# Reading a nanobody interface on a STAS domain

The surface this binder covers is a mostly hydrophobic patch of helices, edged by loops and a few polar and acidic side chains. It belongs to the target, a STAS domain-containing protein from Gammaproteobacteria. The binder is a nanobody, which reaches the patch with its CDR loops and a little of its framework. Every structure and effect described here comes from a computed prediction of the interface, not a measurement.

Target sequence: MSISSDLNNNALVIHIEEEFNFHCQAEFRQAYEEKIQSDTSGITIDFLRTRYIDSASLGMMLILREYVGKHCQAQENRIELVNCTRDVIEILRVTNFEKLFLLK

Starting nanobody: EVQLVESGGGTVQPGGSLRLSCEVSGTNFREDPVGWDRQAPGKQRELVATIFPLGPKLYADSVKGRFAISRDKDKNTVYLEMNNLKPEDTAVYYCDVIYFPPGSRYFTKSWGQGTQVTVSS

Backbone model:
Amino acid sequence: MSISSDLNNNALVIHIEEEFNFHCQAEFRQAYEEKIQSDTSGITIDFLRTRYIDSASLGMMLILREYVGKHCQAQENRIELVNCTRDVIEILRVTNFEKLFLLK
Amino acid sequence: EVQLVESGGGTVQPGGSLRLSCEVSGTNFREDPVGWDRQAPGKQRELVATIFPLGPKLYADSVKGRFAISRDKDKNTVYLEMNNLKPEDTAVYYCDVIYFPPGSRYFTKSWGQGTQVTVSS
């Protein structure tokens, strides 16, 4: 399975798979790079299927945030992370990602 | 086991510069987030800067433009260049690493013993 995304009414939802790791770089970039525009109304990363993340995935999320800041500044501080497991939430908190992303 | 050894602290006047160094062992330094926290007297420990895998860097707002984090992967060393230092930068600076064992969702965060930075006239 690969990372996919949906764009509905200018809201982008990126669906992560079971493992979000170093090997996902190209797929994750492709899920957002041509789909975020100045009129994008929302950006969500969906961890419903995700069981494992690594340290590289944290870097990939920060790269997404920088991209959003350059192409749709209004959404830079409004990127939502949804359906995270308890283990994923703990990693995000210890790295202070809850100050940069909206954990829902 | 993770070992972190900080150096480079000292006393400087406002506007001065210091370079902190931290040698990290016992982790996969290339793939683990590494950085610096600080704690001023009577205050909570706060993030100063972190460098993540793939290159992104995160800075506290209070130090952006003045501090620069970097790493030398061959020496397993992370650096903090501190420029235009202010009295409010006075703190003990701790090197930290968030270690992710390969193939695991488990992680640990470790700090060194810290190095004192004092900015006063």
């Amino acid at each position: 399975m690969s990372i996919s995304s949906d764009l509905n009414n200018n809201a982008l939802v990126i669906h992560i798979e079971e493992e979000f790791n170093f090997h996902c770089q190209a797929e994750f970039r492709q899920a957002y790079e041509e789909k975020i525009q100045s009129d994008t109304s929302g950006i969500t990363i969906d961890f419903l299927r995700t069981r494992y993340i690594d340290s590289a995935s944290l870097g990939m999320m920060l790269i997404l945030r920088e991209y959003v800041g350059k192409h749709c500044q209004a959404q830079e501080n409004r990127i939502e992370l949804v359906n995270c497991t308890r283990d994923v939430i703990e990693i995000l908190r210890v790295t202070n990602f809850e100050k940069l992303f909206l954990l829902k | 086991e993770v070992q972190l050894v900080e150096s480079g602290g000292g006393t400087v006047q406002p506007g001065g510069s210091l370079r902190l160094s931290c040698e990290v062992s016992g982790t996969n330094f290339r793939e683990d987030p590494v950085g610096w926290d600080r704690q001023a007297p009577g205050k909570q420990r706060e993030l100063v800067a972190t460098i993540f895998p793939l290159g992104p860097k995160l800075y506290a707002d209070s130090v952006k433009g003045r501090f620069a984090i970097s790493r030398d992967k061959d020496k397993n060393t992370v650096y903090l260049e501190m420029n235009n230092l202010k009295p409010e930068d006075t703190a003990v600076y701790y090197c930290d690493v968030i270690y992710f064992p390969p193939g695991s969702r488990y992680f640990t965060k470790s700090w060194g013993q810290g190095t004192q930075v004092t900015v006063s006239s």

Residues are numbered sequentially along each chain, not by an antibody scheme. Each design is made from the template, meaning the best design so far, and compared with it. Changes carry forward only when a design becomes the template.

## Design 1: F100Y

The binder's F100, in CDR3, rests against target D54, S55, L58 and I91. Suppose someone swaps in tyrosine. Would that be a predicted upgrade for binding?

Result: No, a large downgrade. Y100 hydrogen bonds to the backbone of target I53 but gives up the old packing, and binder R105 and F107 lose some contact too. The new bond probably cannot repay the cost of shifting the ring.

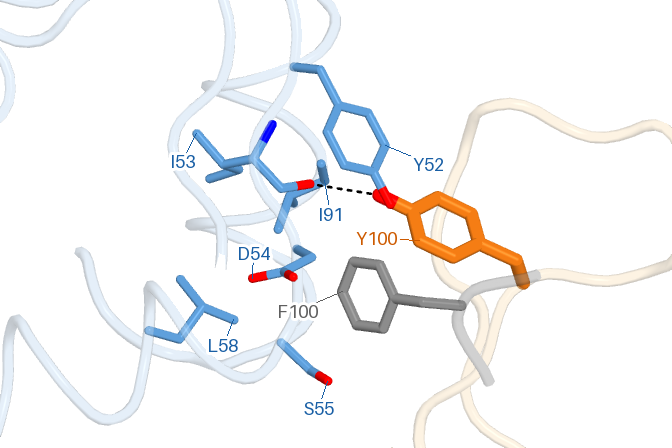
F100Y beside target I53, D54, S55, L58 and I91, with the old side chain gray, the new one orange and the target's residues blue. Here and below, any dashes link polar atoms that lie close in one sampled model; the text counts only contacts that most of the models share.

## Design 2: F52L

In CDR2, the binder's F52 lies on a hydrophobic cluster of target L58, L62 and F97. Does F52L strengthen or weaken the modelled complex?

Result: It weakens it greatly, and no reliable pose emerges. Leucine is also hydrophobic, so the likely problem is shape: a shorter, branched side chain cannot cover what a flat ring does.

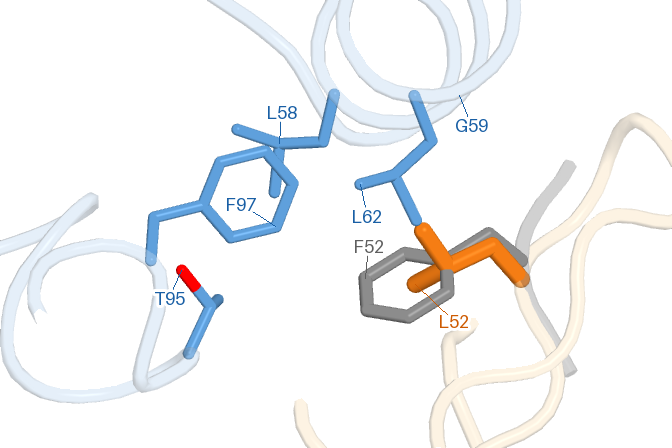
F52L with target L58, L62 and F97.

## Design 3: L58F and I98F

The binder's own L58, in CDR2, touches target L100, while its I98, in CDR3, only grazes target V94 and T95. Would you expect phenylalanine at both positions to destabilise the complex?

Result: Yes, the complex is predicted to be less stable. F58 still meets target L100 and F98 sits against target V94 and T95, but binder E31 and F100 lose their hold on target S55. The added bulk may displace neighbours, though neither change can be blamed alone.

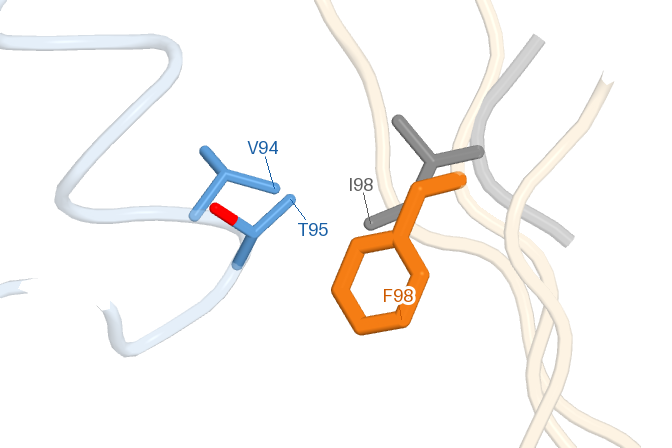
I98F with target V94 and T95.

## Design 4: F52G

Glycine removes the binder side chain that covers target L58, L62 and F97. How does F52G stack up against the template on predicted binding?

Result: Far behind it, with no dependable pose. Together with the leucine variant, this suggests that the cluster needs a large hydrophobic partner. Glycine may also loosen CDR2.

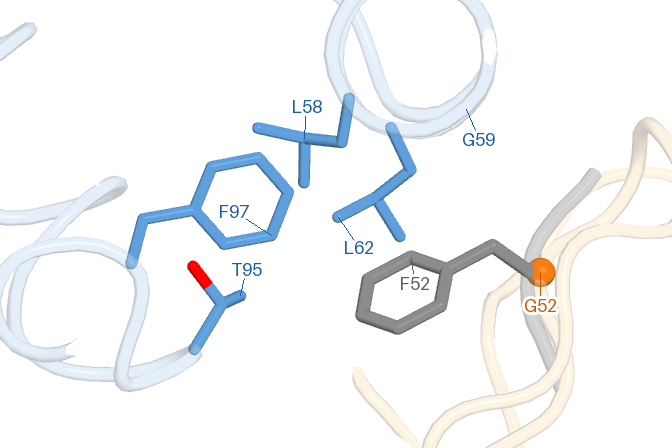
F52G, laid onto the template's pose, with target L58, L62 and F97.

## Design 5: D32F and F107W

The binder's D32, in CDR1, brushes target S55, and its F107, in CDR3, lies against target E90, I91 and V94. Suppose someone swaps in D32F and F107W. Would that be a predicted upgrade?

Result: No, more of a wash, so the template stays. F32 remains at the fringe, and W107 keeps only the contact with target V94. The larger rings seem to be accommodated without burying more useful surface.

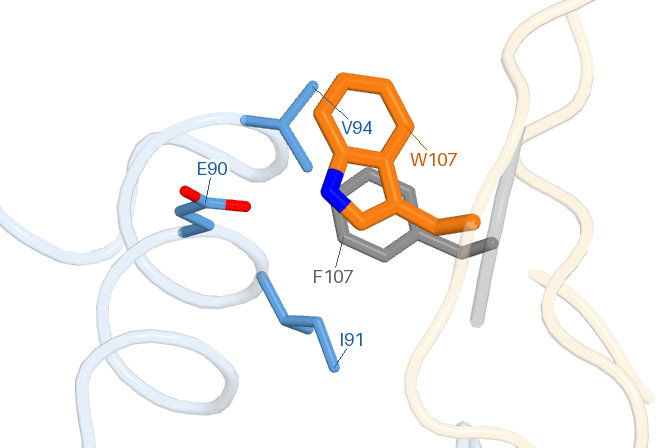
F107W with target E90, I91 and V94.

## Design 6: D32H and F100H

Histidine replaces both binder D32, at the edge of target S55, and binder F100, which contacts target D54, S55, L58 and I91. Does the pair strengthen or weaken the modelled complex?

Result: It weakens it sharply. H32 stays peripheral, H100 moves to target Y52, and binder F107 shifts toward target D54, L58 and T95. The effects are not separated, but the echo of F100Y suggests that a polar ring at 100 unsettles CDR3.

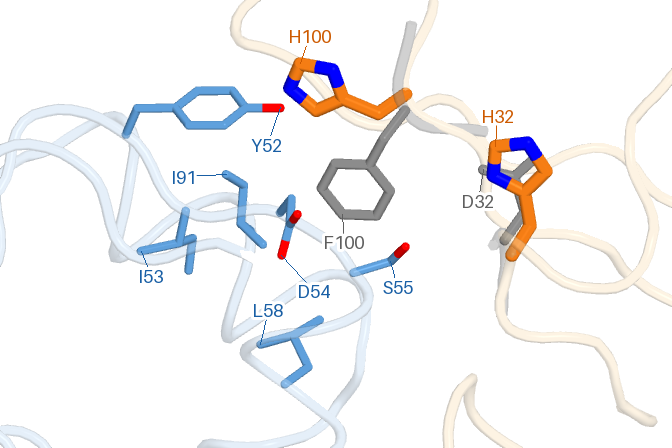
F100H and D32H with target Y52, D54, S55, L58 and I91.

## Design 7: P56V

The binder's P56, in CDR2, nestles against G59, L62 and I63 on a target helix. Would you expect P56V to destabilise the complex?

Result: Yes, the predicted loss is large. Valine keeps target L62 and I63 but loses G59, and binder L54, F100 and R105 also shed contacts. Proline probably holds the loop's shape while fitting closely where the target's glycine leaves room.

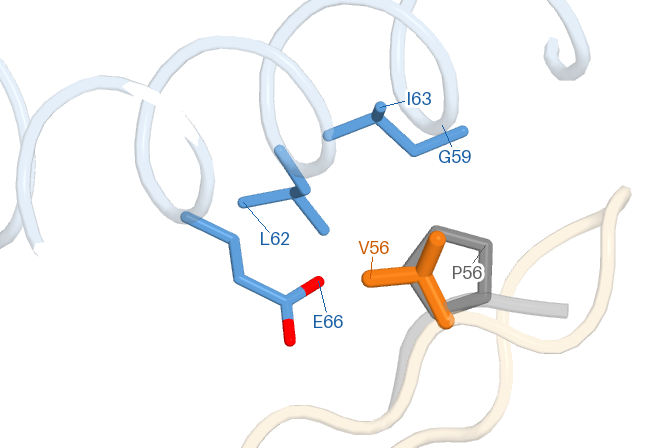
P56V with target G59, L62 and I63.

## Design 8: E31K and K109T

The backbone of binder E31, in CDR1, hydrogen bonds to target S55, and binder K109, in CDR3, skims target V94. How does the variant with E31K and K109T stack up on predicted binding?

Result: Far behind the template, and it finds no convincing pose. One change reverses a charge and the other removes one, but the old contacts do not explain so large a loss or show which is responsible.

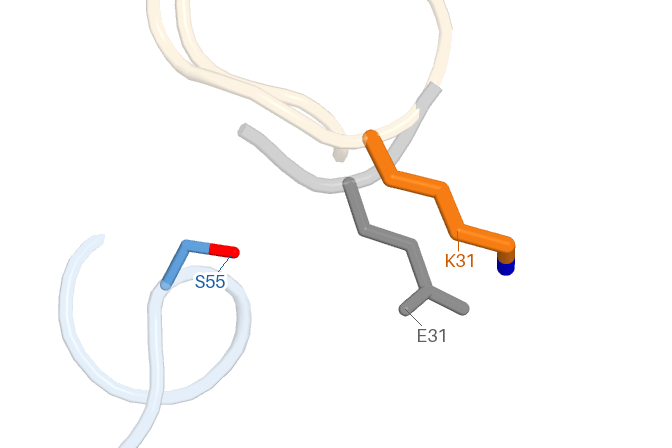
E31K with target S55.

## Design 9: L58F and S104T

Binder L58 leans on target L100, while binder S104, in CDR3, has no lasting contact with the target. Suppose someone swaps in L58F and S104T. Would that be a predicted upgrade?

Result: No, a downgrade. F58 keeps its partner, T104 just reaches target Y52, and binder R105 loses its salt bridge to target D87. L58F has now appeared in two weaker designs, which casts suspicion on the ring without isolating it.

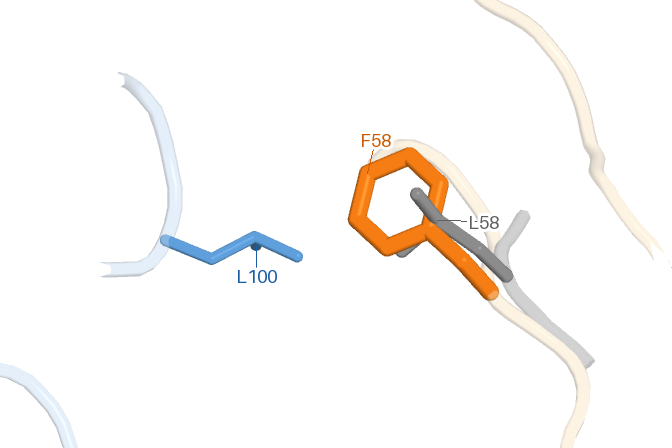
L58F with target L100.

## Design 10: L58R

This change puts a long, charged side chain where binder L58 meets target L100. Does L58R strengthen or weaken the modelled complex?

Result: It weakens it severely. R58 hydrogen bonds to the backbone of target T95 and N96 and still touches target L100, yet binder F100 comes away from target S55, L58 and I91. The new polar contacts may tilt the binder off its hydrophobic footing.

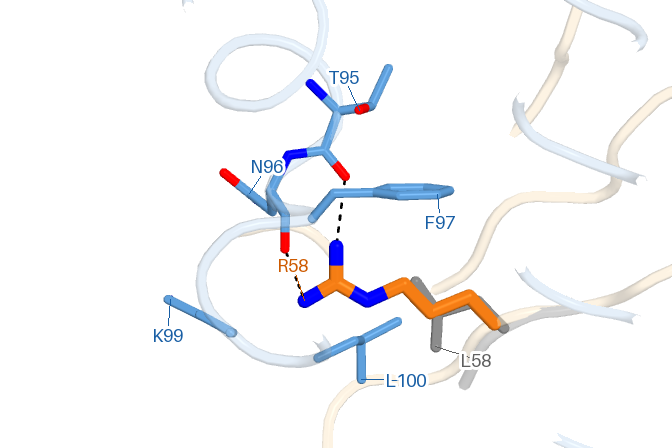
L58R with target T95, N96 and L100.

## Design 11: I98L

Binder I98 makes only glancing contact with target V94 and T95. Would you expect its isomer, leucine, to destabilise the complex?

Result: Yes, the complex is predicted to be less stable. L98 is just as peripheral, but binder F100, R105 and F107 each lose some packing. In this template, isoleucine's branching may help position the rest of CDR3.

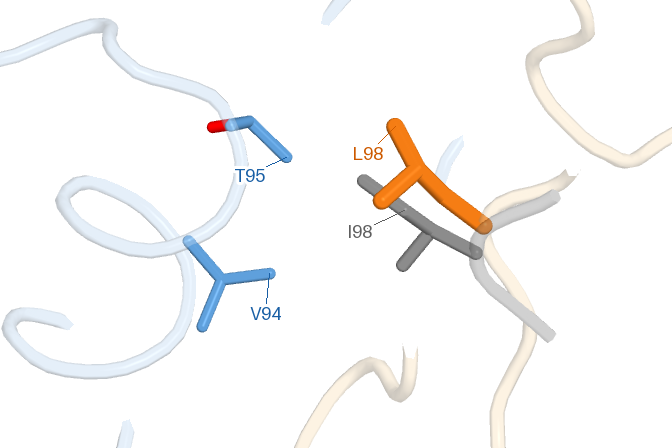
I98L with target V94 and T95.

## Design 12: S104Y

Binder S104 has no regular partner on the target, and tyrosine reaches much farther. How does S104Y stack up against the template on predicted binding?

Result: Roughly level, so it is not kept. Y104 settles against target D54, while binder R105 loses its packing and salt bridge with target D87. Gain and loss may cancel, or neither may matter much.

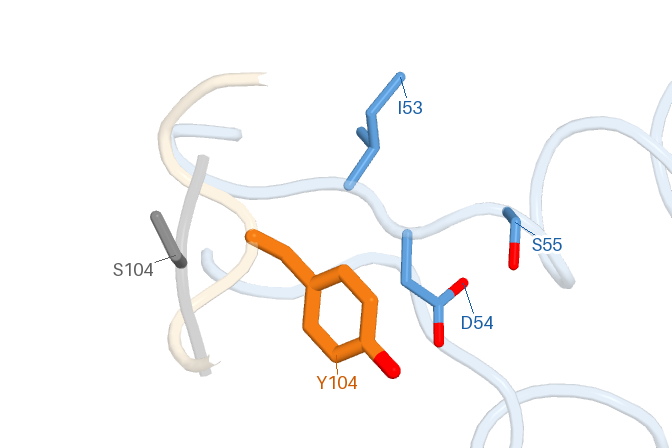
S104Y with target I53, D54 and S55.

## Design 13: P53A and P56L

Both of these CDR2 prolines sit on the same target helix, binder P53 on S55 and A56, and binder P56 on G59, L62 and I63. Suppose someone swaps in P53A and P56L. Would that be a predicted upgrade?

Result: No, a steep downgrade, with no well-defined pose. The loop probably loses its preformed shape. Since P56V is so costly alone, this says little about position 53 itself.

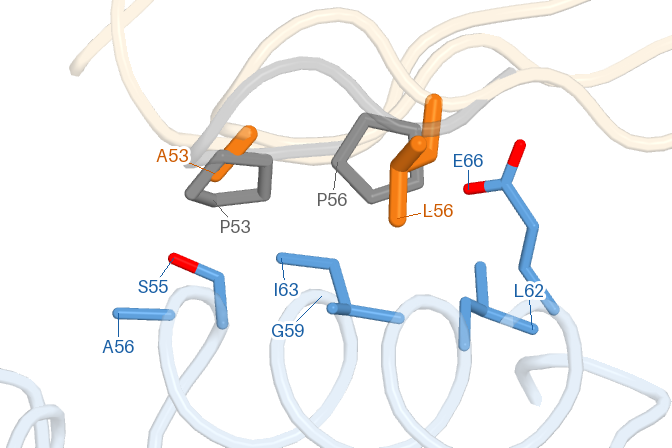
P56L and P53A with target S55, A56, G59, L62 and I63.

## Design 14: P33A

The binder's P33, in CDR1, presses against target S55. Does P33A strengthen or weaken the modelled complex?

Result: It strengthens it greatly, and this design becomes the template. A33 hardly touches target S55, whose hydrogen bond passes from the backbone of binder E31 to that of binder I98. Framework L47 reaches target T95, and binder F100 leaves target S55 and L58 and picks up I53. Removing the proline ring probably lets the binder settle differently around the serine.

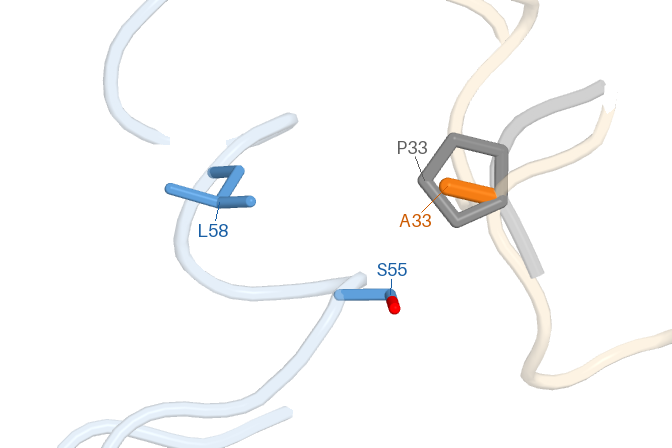
P33A with target S55 and L58.

## Design 15: E31H and D32G

In the new template, binder E31 and D32 both lie at the margin of target S55. Would you expect E31H and D32G to destabilise the complex?

Result: Yes, predicted stability falls. Both replacements stay marginal. Binder F100 gains target I91, and target D87 trades packing with binder Y106 for a salt bridge with binder R105. These contacts do not explain the decline; a more flexible CDR1 is one possibility.

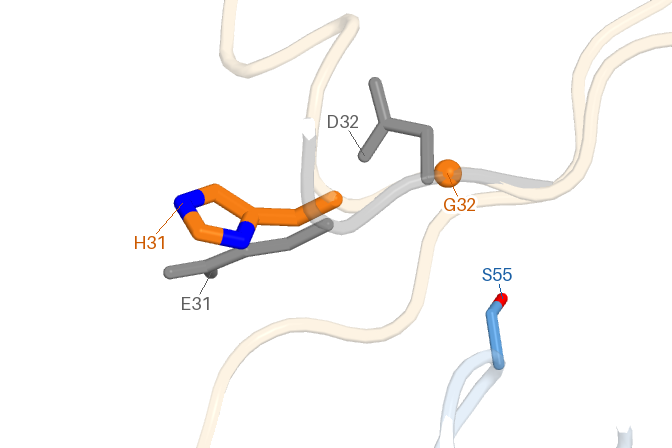
E31H and D32G with target S55.

## Design 16: F100T and F107L

Binder F100 now lies on target I53 and D54, and binder F107 on target E90, I91 and V94. How does the variant with F100T and F107L stack up on predicted binding?

Result: Ahead of the template, which it replaces, keeping P33A. T100 makes no lasting contact, and L107 takes over target I53 and D54 while retaining I91. The backbone of binder A33 bonds to target S55, binder Y106 meets target Y52, and binder K109 bonds to the backbone of target V94.

Unlike tyrosine or histidine, a small residue at 100 may clear the space for a neighbour to fill. The gain belongs to the pair, since neither change is tried alone.

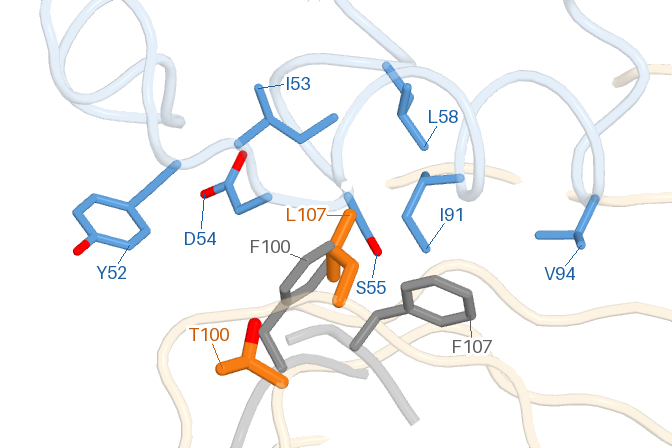
F107L and F100T with target I53, D54, I91 and V94.

## Design 17: F52M and Y106F

Binder F52 covers target L58, G59, L62 and F97, and binder Y106, in CDR3, lies against target Y52 and D87. Suppose someone swaps in F52M and Y106F. Would that be a predicted upgrade?

Result: No, a downgrade. Both replacements keep the same partners, and binder L107 adds target S55, so the contacts give no clear cause. Methionine may fill the cluster less snugly than a ring, or the tyrosine hydroxyl may suit the acidic edge.

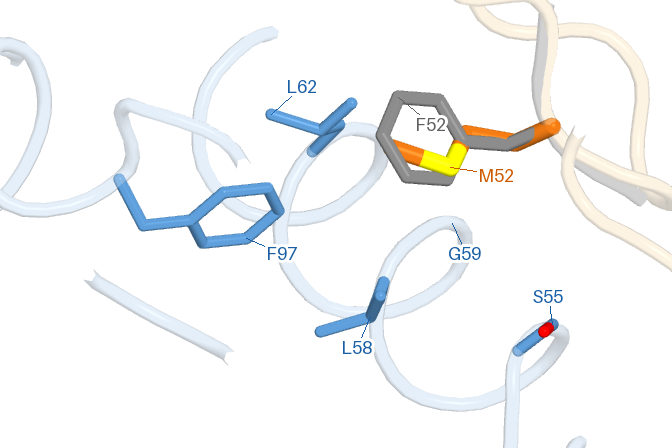
F52M with target L58, G59, L62 and F97.

## Design 18: I98L and Y106K

Binder I98 now bonds through its backbone to target S55 and leans on target T95, while binder Y106 touches target Y52 and D87. Do I98L and Y106K strengthen or weaken the modelled complex?

Result: They do neither, and the template stays. L98 keeps the backbone bond but loses target T95, and K106 trades ring packing for a salt bridge with target D87. Lysine may offset the cost I98L showed earlier, or this template may tolerate leucine better.

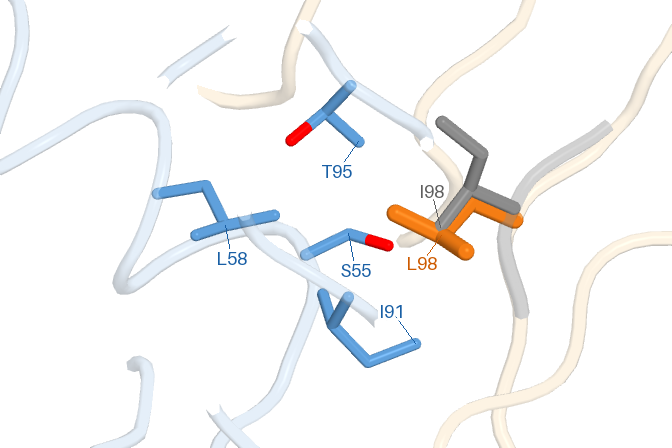
I98L with target S55 and T95.

## Design 19: P56I and L107F

Binder P56 sits on target G59, L62 and I63, and binder L107 on target I53, D54 and I91. Would you expect P56I and L107F to destabilise the complex?

Result: Yes, the predicted loss is large. Both keep their partners and F107 adds target L58, but the bond to target S55 returns from binder A33 to E31. Binder L47 and Y106 lose target T95 and Y52, respectively. Given P56V, the missing proline is the likelier cause, though the two changes are not separated.

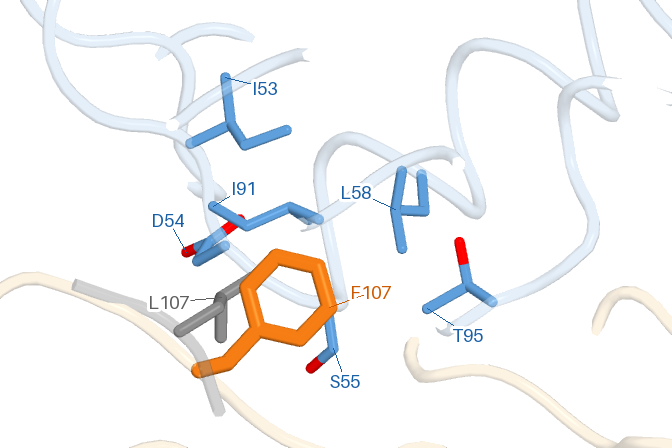
L107F with target I53, D54, L58 and I91.

## The final design

The best overall is design 16, carrying P33A, F100T and F107L. It is predicted to bind far better than the starting nanobody, with a confidently modelled interface.

Final sequence: EVQLVESGGGTVQPGGSLRLSCEVSGTNFREDAVGWDRQAPGKQRELVATIFPLGPKLYADSVKGRFAISRDKDKNTVYLEMNNLKPEDTAVYYCDVIYTPPGSRYLTKSWGQGTQVTVSS

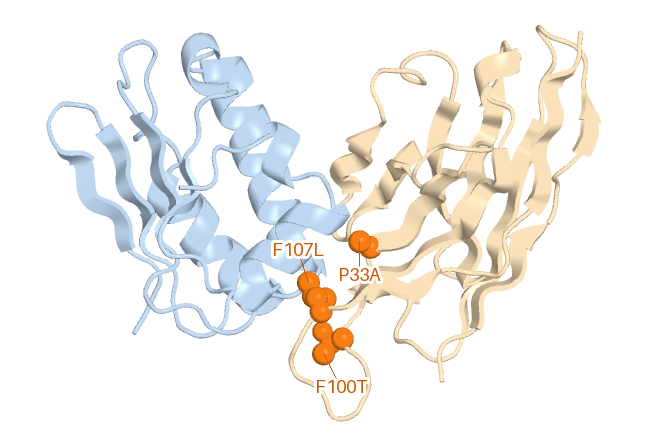
The whole final complex, with the target pale blue, the binder pale orange and the side chains that differ from the start as orange spheres.

## What this target wants from a binder

The predictions favor a firmly shaped CDR2 on the target helix running from S55 to I63. That means phenylalanine at binder 52 over target L58, L62 and F97, and proline at binder 56 against target G59. Binder P53 and L54 extend this hydrophobic surface, though neither is tested alone. At binder 58, leucine facing target L100 fares better than any design with arginine or phenylalanine.

Around target S55, the predictions favor room for backbone hydrogen bonds, supplied by binder A33 and I98. In CDR3, they favor small T100 paired with aliphatic L107, which covers target I53, D54 and I91. The polar rim is more flexible: binder R105 ends up paired with target E19, and target D87 can meet tyrosine or lysine at binder 106.

The changes to avoid are replacing binder F52 or P56, putting a polar ring at 100 and placing a charge at 58. Both designs that replace binder E31 also fare worse, although each carries a second change. Across these predictions, a new hydrogen bond or a bigger side chain is little help if it disturbs the packing around it.